Fitting a minibinder to a bacterial DNA repair methyltransferase

A methionine, flanked by leucines on a helix, offered its flexible, sulfur-bearing side chain at the centre of this site. The target was a bacterial methylated-DNA--protein-cysteine methyltransferase, and the binder was a helical miniprotein of 76 residues. Binding was never measured, and every structure and outcome described here came from a predictive model.

Target sequence: MTYAYKLIDSPVGQLKLVAKGECLAAILWEHDKPNRVRLGEMSEANELAVLVETERQLREYFAGTRQAFDLPLDFHGTEFQKQVWRALLTIPFGQTRSYSEIAQQIGKLNAVRAVGAANGRNPISIVAPCHRVIGASGELTGFAGGLANKMLLLSLEAGQTSLEAAADDAQRPAPEGKAVRRAKDEAPLKPAHHPPGRGTQGSLFGS

Starting binder: MSEKERIQIAVNEKERRTLALLEKIFVRFNKKFTPEDRKEHIRLARVYNRGGFTLEGINELYGEVEALYNEVKAAQ

At the outset, the binder's first helix lay against Leu140 and Met151 of the target, while its second covered the target's Leu152, Ser155 and Leu163. Each round made one or two swaps in the best design so far.

The first round changed binder Arg38 to Glu and Arg46 to Lys in the second helix. Arg38 had touched target Gly159, while Arg46 lay on target Pro11 and Leu152 and hydrogen-bonded to the Leu163 backbone. Predicted binding was greatly reduced. The variant could not be placed reliably, and either the charge reversal or the loss of the Arg46 guanidinium group may have been responsible.

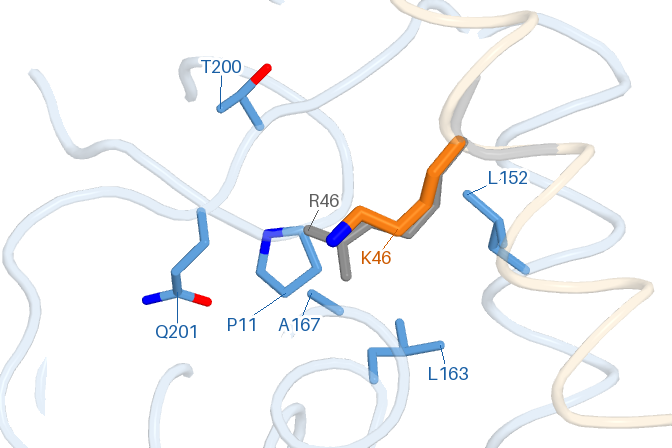
Arg46 to Lys, overlaid on the earlier pose, with the old side chain gray, the new one orange, and target residues including Pro11, Leu152 and Leu163 blue. Dashes in these pictures mark polar contacts in a single prediction; only those that persist from model to model count as bonds in the text.

Next came Glu23 to Ser and Phe26 to Leu in the first helix. Both old residues had touched target Leu140, and Phe26 also reached Met151, Leu154 and Ser155. The pair was predicted to be severely damaging. No dependable complex emerged, perhaps because the smaller side chains left this largely nonpolar patch poorly covered.

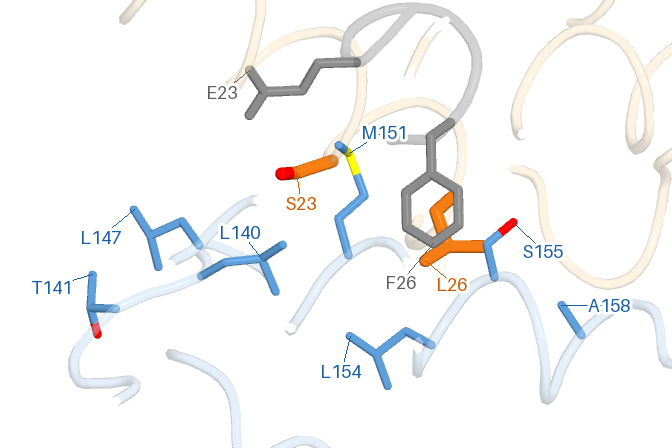
Phe26 to Leu and Glu23 to Ser, near target Leu140, Met151, Leu154 and Ser155.

The third round made one swap on that patch, binder Phe26 to Met. Predicted affinity was far lower, and the binder's position was again uncertain. Since methionine is also hydrophobic, the shape of a flat, rigid ring probably mattered here.

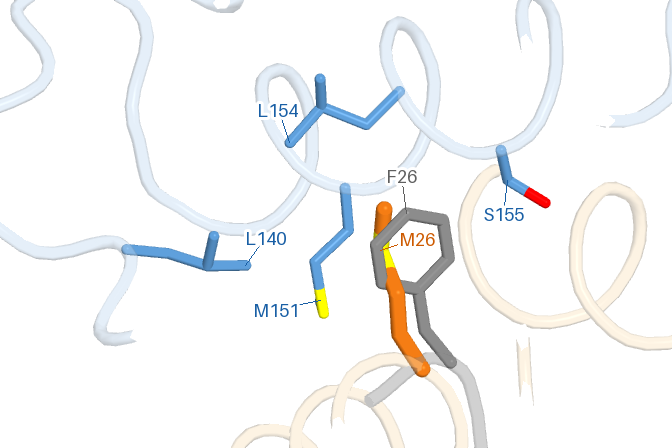
Phe26 to Met among target Leu140, Met151, Leu154 and Ser155.

Round four changed Glu64 to Met in the binder's third helix, where the glutamate had made no lasting target contact. The swap was predicted to strengthen binding and was kept. Met64 only grazed target Pro175, but the binder shifted, bringing its Val27 onto target Gly138. Its Arg46 gained contact with target Ala167 and a hydrogen bond to the Pro11 backbone. The benefit may therefore have been indirect.

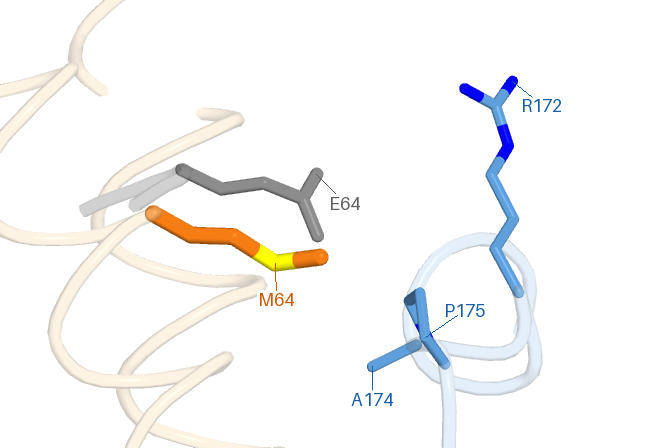
Glu64 to Met beside target Arg172, Ala174 and Pro175.

In round five, binder Ile42 to Tyr altered a second-helix residue nestled among target Leu152, Ser155, Leu163 and Ala166. This variant was expected to be a much weaker binder. The model found no convincing arrangement, and a long ring with a polar tip probably exceeded the space available.

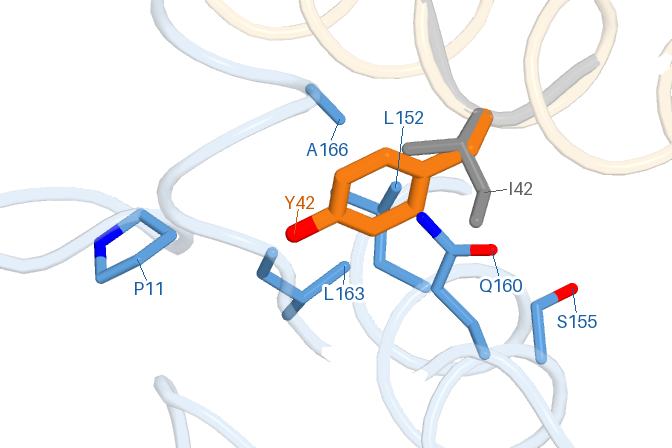
Ile42 to Tyr, overlaid on the earlier pose near target Leu152, Ser155, Leu163 and Ala166.

Round six combined His41 to Phe with Gly57 to Glu. His41, in the second helix, had rested on target Met151, whereas Gly57, in the third, had no regular partner. Predicted binding was improved, and both swaps were carried forward. Phe41 met target Met151 and Ser155, and Glu57 reached target Pro175. As the binder moved, its Asn30 and Arg38 formed hydrogen bonds to Ser155, while its Val27 left Gly138. A less polar ring plausibly suited the methionine, although neither swap was tested alone.

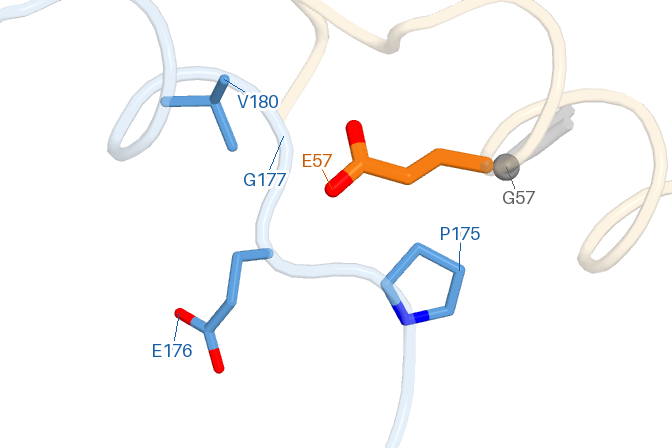
Gly57 to Glu near target Pro175, Glu176, Gly177 and Val180.

The seventh round paired Glu23 to Lys with Gly52 to Leu. Glu23 had leaned on target Leu140, and Gly52, in a binder loop, had brushed target Lys178. Together they were predicted to weaken binding sharply. Lys23 only skimmed target Met151, Leu52 found no stable partner, and binder Leu22 came off Met151. The reversed charge or a strained loop could have displaced the first helix.

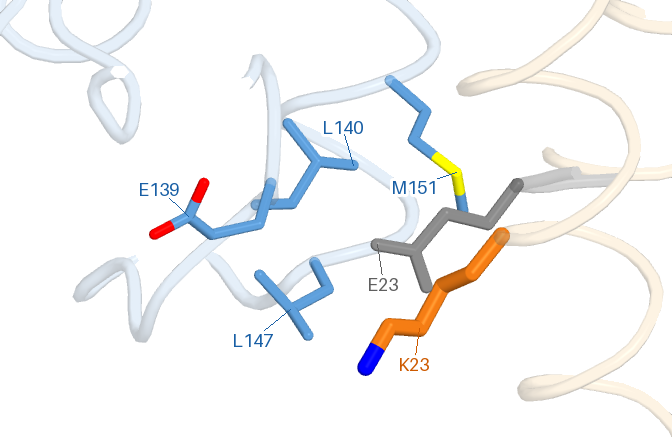
Glu23 to Lys with target Glu139, Leu140, Leu147 and Met151.

Binder Arg38 to Asn was the sole swap of round eight. The arginine had hydrogen-bonded to both the side chain and backbone of target Ser155 and lain against Ala158 and Gly159. Predicted affinity was much lower. Asn38 kept a hydrogen bond to Ser155 but lost the other contacts, and the binder docked differently. Asparagine apparently lacked the reach to replace arginine.

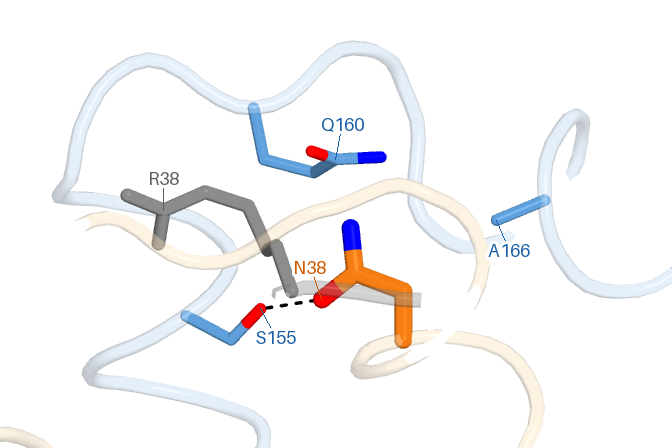
Arg38 to Asn, with the old binder overlaid on the new pose, near target Ser155, Gln160 and Ala166.

Round nine tried Glu23 to Leu and Arg43 to Lys, at binder positions touching target Leu140 and Arg172 respectively. The combination was predicted to be highly damaging. With no trustworthy complex, contacts could not explain why.

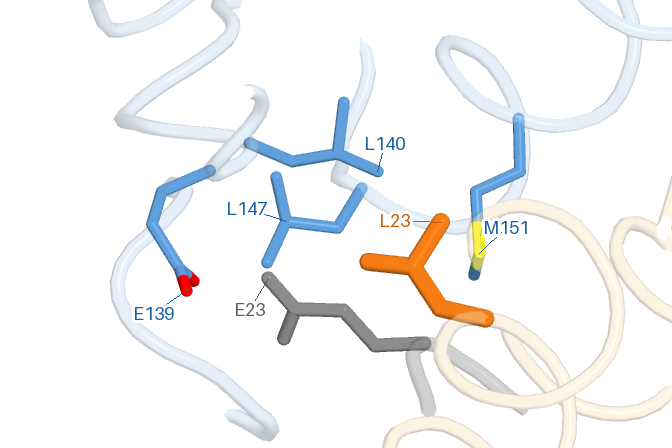
Glu23 to Leu, overlaid on the earlier pose near target Glu139, Leu140 and Met151.

Round ten changed Phe26 to His, on the target patch around Leu140 and Met151, and Ala45 to Val, where alanine had touched target Leu152. These swaps were predicted to be advantageous and entered the best design so far. His26 retained target Leu140, Met151 and Leu154, and Val45 spanned target Ala148 and Leu152. With a shift in pose, binder Lys31 hydrogen-bonded to the target's Gly94 backbone, while binder Leu19, Asn30 and Tyr48 lost contacts. Histidine may have preserved the flat ring that leucine and methionine lacked while valine filled more space, but their contributions could not be separated.

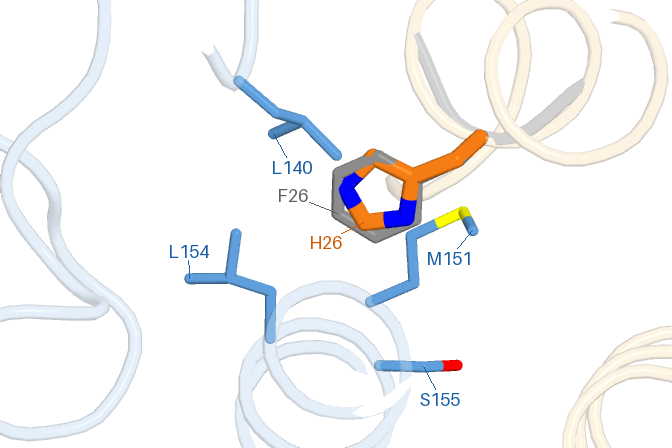
Phe26 to His, with the old binder overlaid on the new pose, among target Leu140, Met151, Leu154 and Ser155.

The eleventh round brought Phe41 to Lys and Glu57 to Leu. The ring had covered target Met151 and Ser155, and Glu57 by then just reached target Leu204. A far weaker binder was expected. Lys41 hydrogen-bonded to Ser155 but left Met151, binder Arg38 lost its bonds to that serine, and Leu57 grazed target Pro173. Replacing a nonpolar ring with a charge beside the methionine was a plausible cause, though not an isolated one.

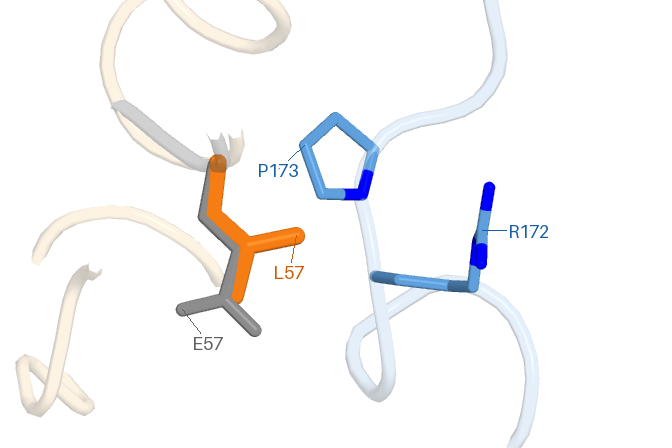
Glu57 to Leu, with the old binder overlaid on the new pose, beside target Arg172 and Pro173.

In round twelve, the swaps were Ile42 to Leu and Arg46 to Leu. Ile42 had touched target Leu152, Ser155 and Leu163, while Arg46 lay on target Pro11 and Leu152 and bonded to the Leu163 backbone. Predicted binding was essentially unchanged, and the pair was not kept. Both leucines preserved the packing and reached target Ala166, with Leu46 also meeting Ala167. Added nonpolar contact may have offset the lost hydrogen bond.

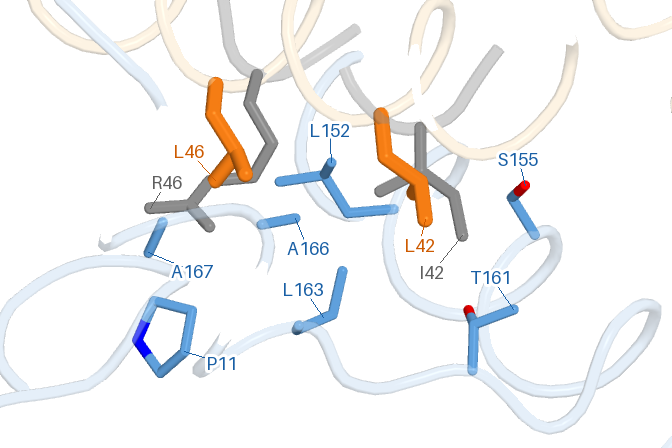
Arg46 to Leu and Ile42 to Leu among target Pro11, Leu152, Leu163 and Ala166.

Round thirteen repeated Ile42 to Leu alongside Lys39 to His, where the lysine had lightly touched target Asp169. This time predicted affinity was lower. Leu42 kept the isoleucine's partners and added target Thr161, but His39 made no persistent contact. Losing a weak attraction to Asp169 may have mattered, though the leucine was never assessed alone.

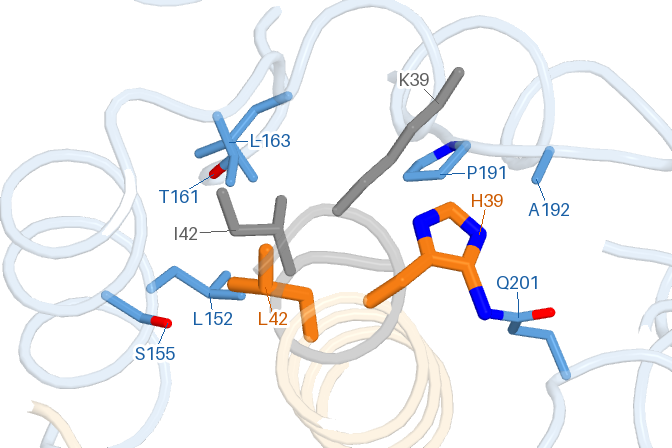
Ile42 to Leu and Lys39 to His, with target Leu152, Ser155, Thr161 and Leu163.

Leu22 to Pro and Arg50 to Asn followed in round fourteen. Leu22 had pressed against target Met151, and Arg50 had skirted target Ser203 and Leu204. Predicted binding was heavily reduced, and the binder had no clear placement. Proline, which lacks a backbone hydrogen-bond donor, may have disrupted the first helix.

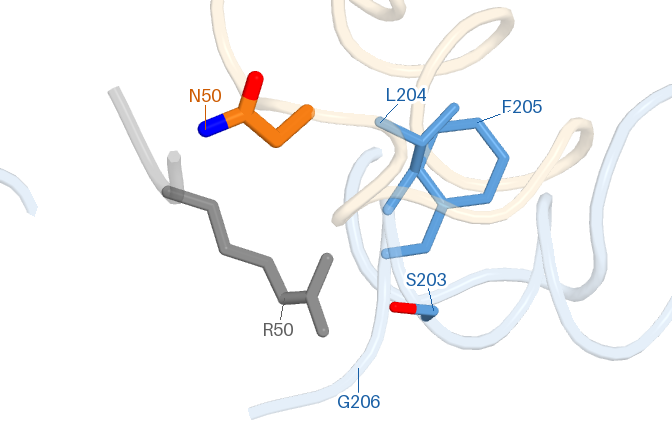
Arg50 to Asn, overlaid on the earlier pose near target Ser203, Leu204 and Phe205.

Round fifteen changed Glu60 to Thr and Met64 to Phe in the third helix. Glu60 had made glancing contact with target Pro175, on which Met64 now rested. The swaps were predicted to weaken binding greatly. No reliable structure resulted, so the cause remained unclear.

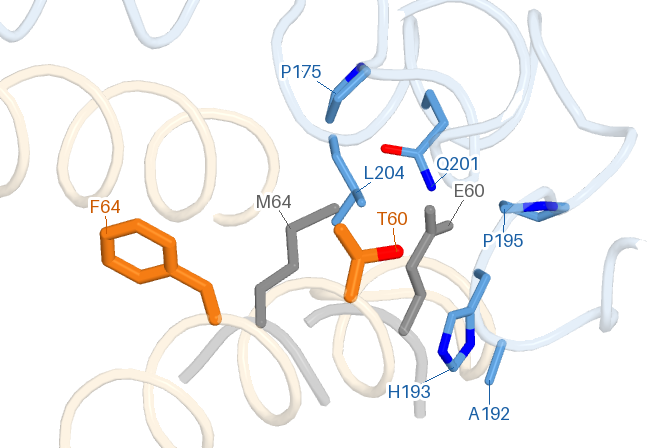
Glu60 to Thr and Met64 to Phe, overlaid on the earlier pose near target Pro175, His193 and Pro195.

The best design overall came from round ten and carried Phe26 to His, His41 to Phe, Ala45 to Val, Gly57 to Glu and Glu64 to Met. It was expected to be a much stronger binder than the starting design, and its interface was modelled with confidence.

Final binder: MSEKERIQIAVNEKERRTLALLEKIHVRFNKKFTPEDRKEFIRLVRVYNRGGFTLEEINELYGMVEALYNEVKAAQ

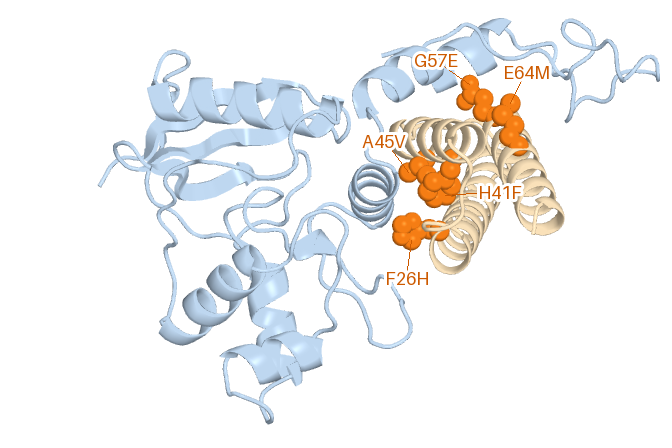
The final complex, with the target pale blue, the binder pale orange and side chains that differ from the start as orange spheres.

For this target, the predictions favored close nonpolar packing around Met151 and Leu152, edged with hydrogen bonds. On the binder, that meant Leu22, a ring at position 26, phenylalanine at 41, a branched aliphatic side chain at 42 and a small nonpolar one at 45. Arg38 supplied the reach to engage target Ser155, and methionine was preferred to glutamate at binder position 64, near target Pro175. Binder position 46 accepted leucine in place of arginine, at least alongside Leu42. The predictions argued most directly against methionine at 26, asparagine at 38 and tyrosine at 42. Paired swaps also warned, less conclusively, against replacing Glu23, placing a charge at 41 or putting proline in the first helix.